Biochemist: What are we starting from, and how does it sit on the target? I have an Actinomycetota protein containing an integration host factor-like helix-two turn-helix domain, and a nanobody.

Target: MAVPVLTNEQRIAASAKAVEVRIKRAALRRQLKESQISFNDVLAVAESDDIVSGMRVVTILESLPGIGKVKAATLMETCEIAFSRRMKGLGTTQAQKLRIALNGRAS

Starting nanobody: EVQLVESGGGLVQPGRSLTLSCAASGFTVSDYVMGWYRQAPGKQRELVAAIIGIFINFADSVKGRFTISRDNAKNSIYLQMNSLRPEDTALYYCAARRPYGDEPDYWGQGTQVTVSS

Folding the sequences together gives this model.
Amino acid sequence: MAVPVLTNEQRIAASAKAVEVRIKRAALRRQLKESQISFNDVLAVAESDDIVSGMRVVTILESLPGIGKVKAATLMETCEIAFSRRMKGLGTTQAQKLRIALNGRAS
Amino acid sequence: EVQLVESGGGLVQPGRSLTLSCAASGFTVSDYVMGWYRQAPGKQRELVAAIIGIFINFADSVKGRFTISRDNAKNSIYLQMNSLRPEDTALYYCAARRPYGDEPDYWGQGTQVTVSS
Repeated sequence: MAVPVLTNEQRIAASAKAVEVRIKRAALRRQLKESQISFNDVLAVAESDDIVSGMRVVTILESLPGIGKVKAATLMETCEIAFSRRMKGLGTTQAQKLRIALNGRAS
Repeated sequence: EVQLVESGGGLVQPGRSLTLSCAASGFTVSDYVMGWYRQAPGKQRELVAAIIGIFINFADSVKGRFTISRDNAKNSIYLQMNSLRPEDTALYYCAARRPYGDEPDYWGQGTQVTVSS
């Protein structure tokens, strides 16, 4: 059996962790929408923060100002990134393509 | 007028601690990506620590030894440096960057930290 039986204290801790993850991800999405954090900043944070590194790339893109589902999907396709890709699985070449595409829209 | 004023630098022995302070005026620290940078003699300036929204990013060389904090009421940030080593010797700068900026918009004048063995 690979899954151990959890004590009550362990179940409470796991639930608290899930809440922390949900709150942190919601805060990040709000900060992206409000231009308080850039995509480049999320790339840097994802290298050291497991909560951010576990988020889907498309979710991060949809949180940016002016980028909805259609634009985010187009960016994923253009940069050759699988739609289910999480930040931790984003290759350096793909991240660079996204940075260029996002910055080019501002130039 | 924008100002960033660092304080708390000095000469200390290896293994000791220092706290650097940076008081900002002319802008609100919570609106910027606030950070500490350092430049050792003959080296390029490097990021030490930054507060990025609700997240904190550290250079690998200081993880576990340094912490960074922000006090919005005092419009200030702090760098707590523990277990100091001779290689931490540098001029330390407070800086403010817009989230979409490539480099900081504002820099302090710097405070010297010297760790002599």

Structural biologist: The starting design has no reliable placement on the target. All structures and binding effects here, however plausible, are predictions rather than measurements. Residues are numbered sequentially along each chain, without an antibody scheme. Each trial changes the nanobody and is compared with the baseline, the best design so far.

Biochemist: What does I52L do in CDR2?

Structural biologist: It ranks lower. Leucine only moves a branch in the side chain, but neither design has a dependable pose, so contacts cannot explain the loss.

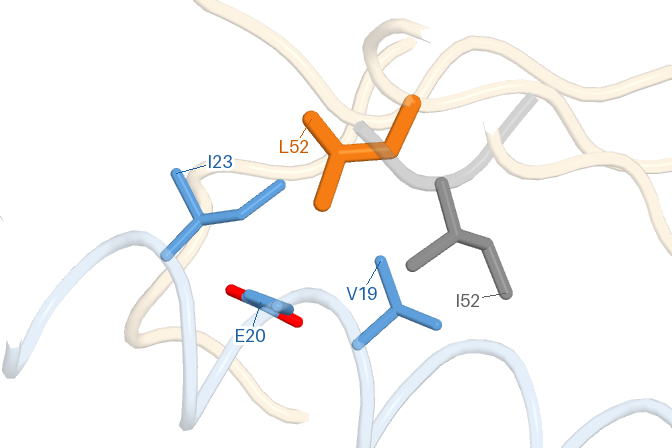
I52L near target Val19, Glu20 and Ile23, with the old binder laid onto the new pose, the old side chain gray, the new one orange and target residues blue. Each close-up shows one of several predicted models, with close polar atoms joined by dashes; the discussion ignores those that don't recur across predictions.

Biochemist: And I54E/F55D, in the same loop?

Structural biologist: Predicted affinity decreases. Two hydrophobic side chains become acidic, which may remove useful nonpolar surface, but the pose is uncertain before and after.

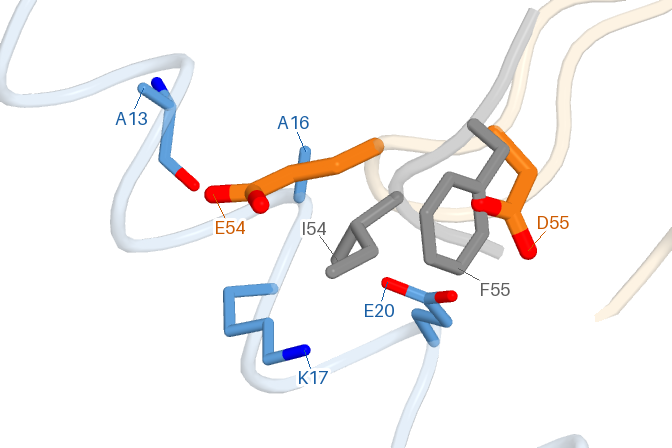
I54E/F55D near target Ala13, Ala16, Lys17 and Glu20, with the old binder laid onto the new pose.

Biochemist: How about P99K in CDR3?

Structural biologist: It is expected to be a weaker binder. A rigid proline gives way to a flexible, charged lysine, with no trustworthy contacts to show why that matters.

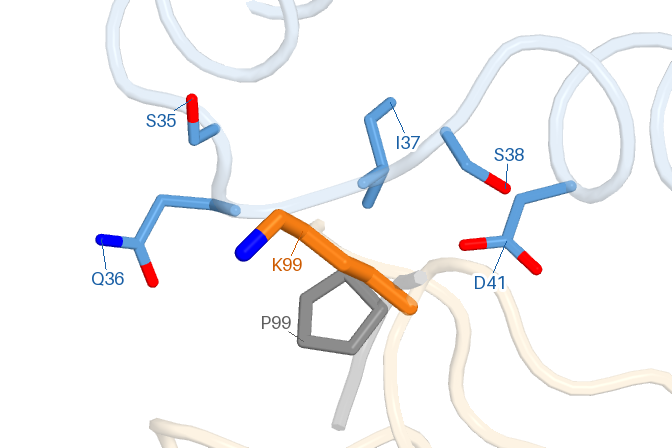
P99K beside target Ser35, Gln36, Ile37, Ser38 and Asp41.

Biochemist: What about Y100T next door?

Structural biologist: It is predicted to be tolerated, ranking about the same. Exchanging the aromatic ring for a small polar side chain leaves the placement unresolved, and the starting design remains the baseline.

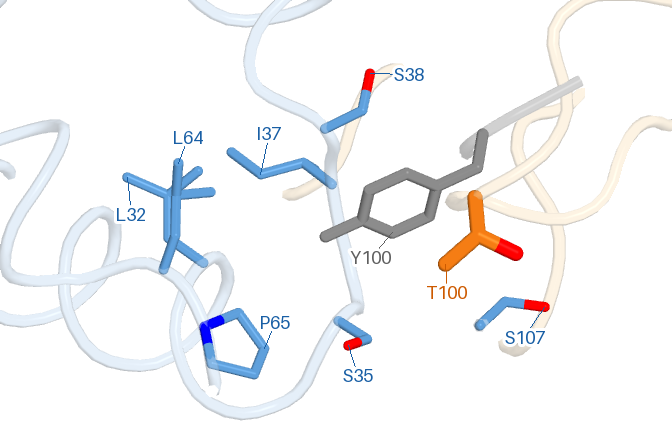
Y100T with target Leu32, Ser35, Ile37 and Ser38.

Biochemist: And Y100Q?

Structural biologist: Predicted affinity increases, and this becomes the baseline. The tyrosine design had no clear pose, whereas Gln100 now hydrogen-bonds to the backbone of target Ser35 and rests against Ser38 in the same loop. Glutamine's flexible, amide-tipped side chain may reach backbone groups that threonine is too short for and tyrosine is poorly shaped to meet.

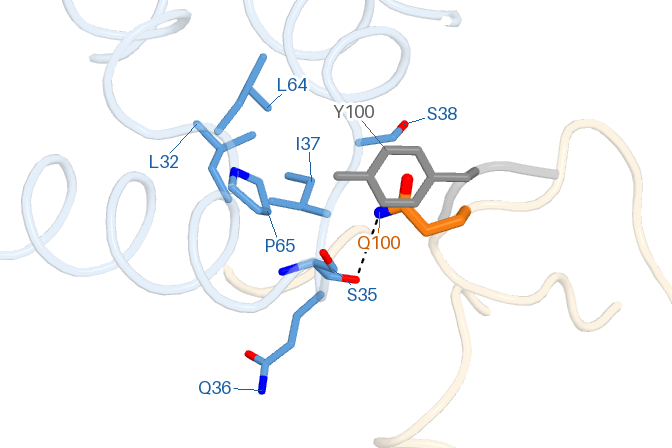
Y100Q with target Ser35, Gln36, Ile37 and Ser38.

Biochemist: Back in CDR2, what does F55W do?

Structural biologist: It is predicted to be advantageous and joins Y100Q in the baseline. Phe55 lay against target Leu28, Val45, Asp49 and Val52, a largely hydrophobic, mostly helical patch. Trp55 keeps those contacts, reaches target Lys24 and hydrogen-bonds to target Gln31. Its larger ring system and NH donor probably suit a greasy patch with a polar edge. Elsewhere, the backbone of binder Ile54 loses its bond to Gln31, while binder Gln100 gains one to the backbone of target Ile37.

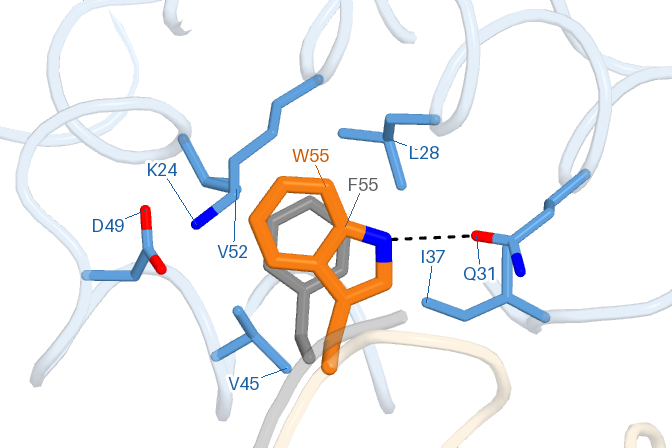
F55W among target Lys24, Leu28, Gln31, Val45, Asp49 and Val52.

Biochemist: How does W55Y compare?

Structural biologist: It ranks lower. Tyr55 still meets target Leu28, Val45, Asp49 and Val52, but bonds to the backbone of Lys24 instead of to Gln31. Binder Ile54 picks up target Ala27, and binder Gln100 loses its bond to target Ile37. Tyrosine apparently cannot match the indole's breadth and donor position.

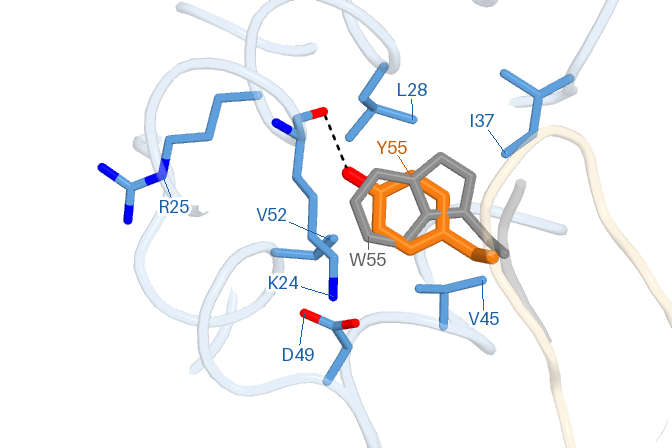
W55Y among target Lys24, Leu28, Val45, Asp49 and Val52.

Biochemist: What happens with V33N in CDR1?

Structural biologist: It is predicted to be severely damaging. Val33 only grazes target Asp41, yet with asparagine the pose becomes unreliable. So slight a contact does not explain the loss; perhaps valine supports the nanobody's own loops.

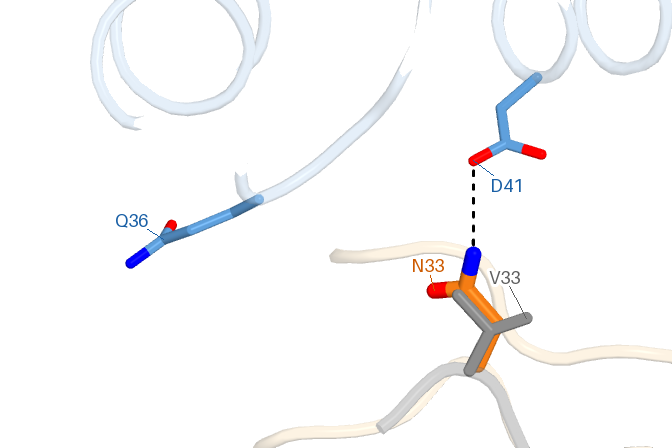
V33N near target Gln36 and Asp41.

Biochemist: And N57R/Q100G, across CDR2 and CDR3?

Structural biologist: Predicted affinity decreases. Asn57 hardly reached target Ala44, while Arg57 lies against it and forms a salt bridge with target Glu47. Gly100 bonds through its backbone to target Ser38, but gives up glutamine's bonds to Ser35 and Ile37. Binder Trp55 also loses its bond to target Gln31. The losses seem to outweigh the new charge pair, though neither change can be blamed alone.

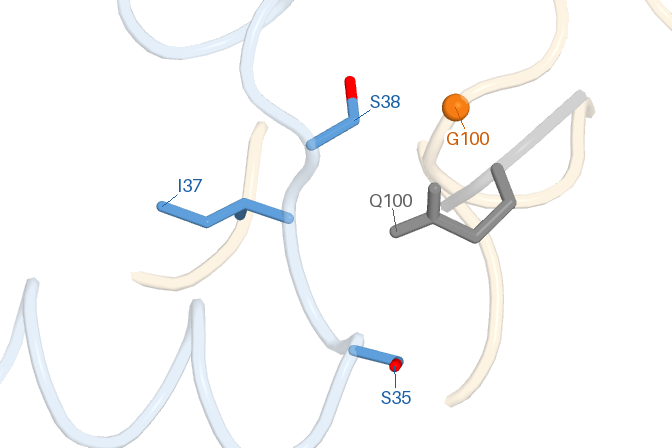
Q100G beside target Ser35, Ile37 and Ser38.

Biochemist: What about W55F/Q100G?

Structural biologist: It is expected to be a weaker binder. Phe55 covers tryptophan's patch and adds target Ile37, but its ring cannot hydrogen-bond to target Gln31. Binder Ile54 supplies a backbone bond there and touches target Ala27. Gly100 again trades the bonds to target Ser35 and Ile37 for one to Ser38. Side-chain hydrogen bonds vanish at both positions, which may account for the drop.

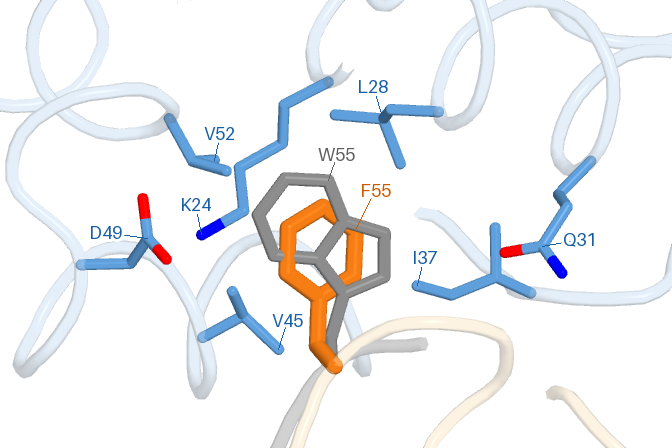
W55F among target Lys24, Leu28, Gln31, Ile37 and Val45.

Biochemist: How does W55R fare?

Structural biologist: It ranks far lower. Tryptophan's packing and its bond to target Gln31 give way to an uncertain pose. Arginine is long and can donate hydrogen bonds, but its charge probably sits badly among the target's leucine and valines, even with Asp49 nearby.

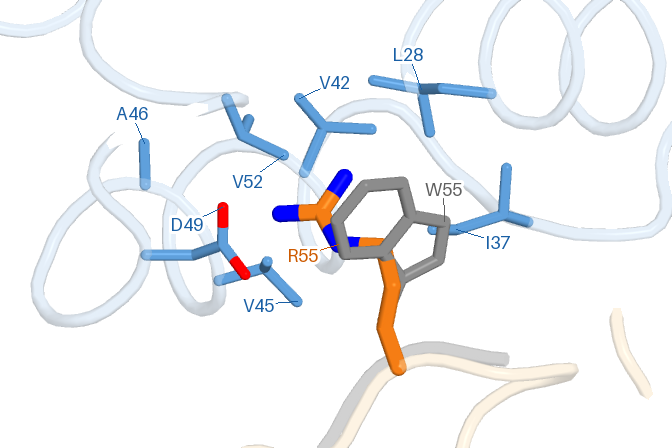
W55R near target Leu28, Val45, Asp49 and Val52, with the variant laid onto the earlier design's pose.

Biochemist: And I52L/W55Q?

Structural biologist: Predicted affinity decreases sharply. In the baseline, Ile52 leans on target Ile37 and Asp41 while Trp55 covers the hydrophobic patch; the variant has no convincing placement. Glutamine offers a donor without an aromatic face, a plausible cost, but I52L also ranked lower in the starting design, so both may contribute.

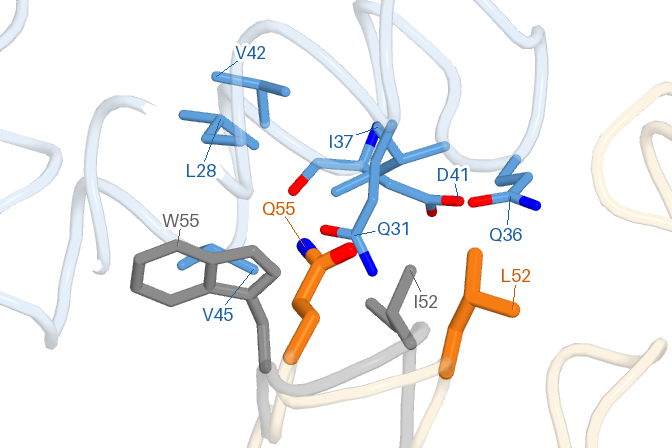
I52L/W55Q near target Leu28, Gln31, Ile37, Asp41 and Val45, with the variant laid onto the earlier design's pose.

Biochemist: What does P99S do?

Structural biologist: It is predicted to be highly damaging. Pro99 rests against target Gln36, and with serine the nanobody cannot be placed reliably. Since lysine also ranked lower here, proline may hold CDR3 in a shape that suits the target loop.

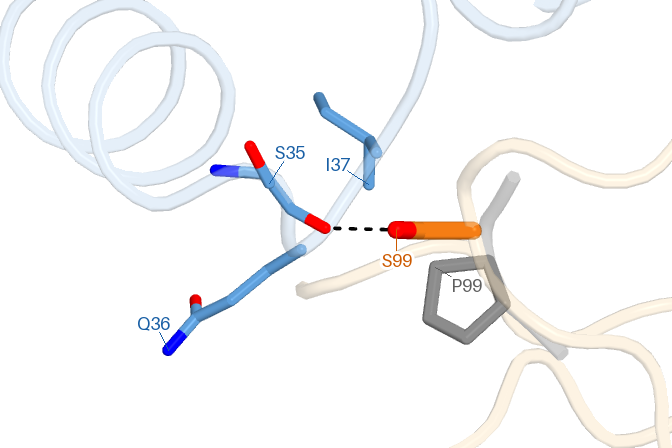
P99S beside target Ser35, Gln36 and Ile37.

Biochemist: And W55S?

Structural biologist: It is expected to be a much weaker binder. No dependable pose remains, presumably because serine is too small and polar to cover the target surface that tryptophan spans, including Leu28, Val45 and Val52.

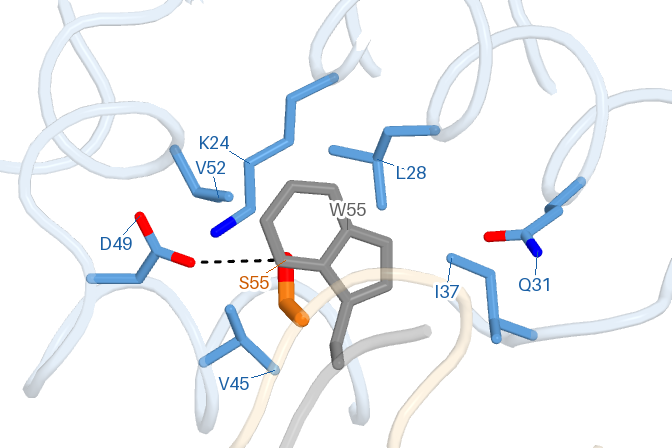
W55S among target Lys24, Leu28, Gln31, Val45 and Val52.

Biochemist: What about G53S/N57M in CDR2?

Structural biologist: It ranks far higher, and both changes enter the baseline. Gly53 only brushed target Gln31, whereas Ser53 hydrogen-bonds to it. Asn57 scarcely met target Ala44, whereas Met57 lies along Asp41, Ala44 and Val45, a helix face that plausibly suits a flexible, nonpolar side chain. Binder Ile54 gains contact with target Lys24 and binder Trp55 with target Ile37, while binder Ile52 loses target Asp41. The credit belongs to the pair, since neither change is seen alone.

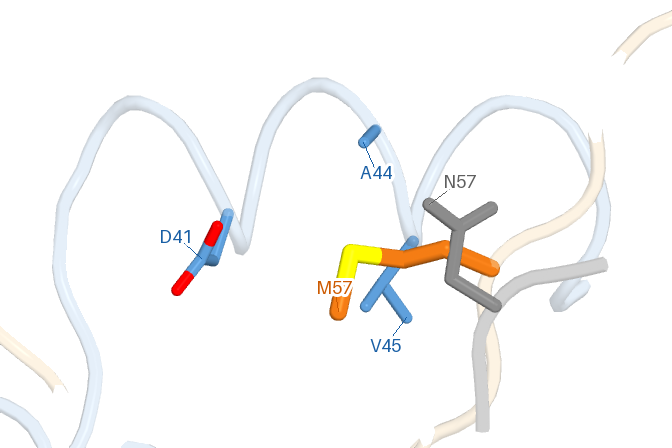
N57M against target Asp41, Ala44 and Val45.

Biochemist: How does V33N/M57N compare?

Structural biologist: Predicted affinity decreases greatly. Asn33 hydrogen-bonds to target Asp41, which valine only skimmed. Asn57 keeps contact with target Ala44 and bonds to target Ser48, as does the backbone of binder Phe58, but methionine's packing against Asp41 and Val45 is gone. The new polar contacts may not repay the cost of shedding water. V33N was already very damaging alone, so this does not isolate methionine's worth.

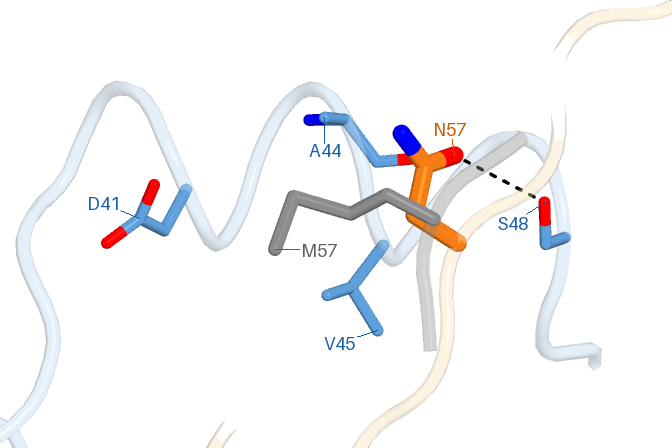
M57N beside target Asp41, Ala44, Val45 and Ser48.

Biochemist: Which design ranks highest overall?

Structural biologist: The one carrying G53S/F55W/N57M/Y100Q. It ranks far above the start and has a confidently predicted interface.

Its sequence: EVQLVESGGGLVQPGRSLTLSCAASGFTVSDYVMGWYRQAPGKQRELVAAIISIWIMFADSVKGRFTISRDNAKNSIYLQMNSLRPEDTALYYCAARRPQGDEPDYWGQGTQVTVSS

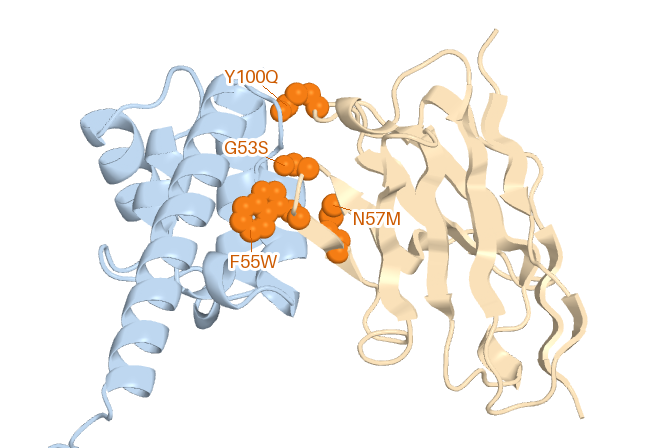
The whole final complex, with the target pale blue, the binder pale orange and the side chains that differ from the start as orange spheres.

Biochemist: So what does this target want from a binder?

Structural biologist: The predictions favor a largely hydrophobic CDR2 centered on Trp55, which covers the target patch around Leu28, Ile37, Val45 and Val52 and bonds to Gln31. Beside it they favor, as a pair, a small hydrogen-bonding Ser53 and a long, nonpolar Met57, with binder Ile52 and Ile54 adding packing. In CDR3 they favor rigid Pro99 and the amide of Gln100, which reaches the backbone of the target loop. Binder Arg97 forms a salt bridge with target Asp41, and framework Asp60 sits near the like charge of target Glu47, though no trial tests either.

They disfavor smaller rings at binder position 55 and, much more strongly, small polar or charged residues there. They also argue against leucine at 52, replacing Pro99, the combinations containing Gly100, and asparagine in place of Val33, even where it adds a hydrogen bond.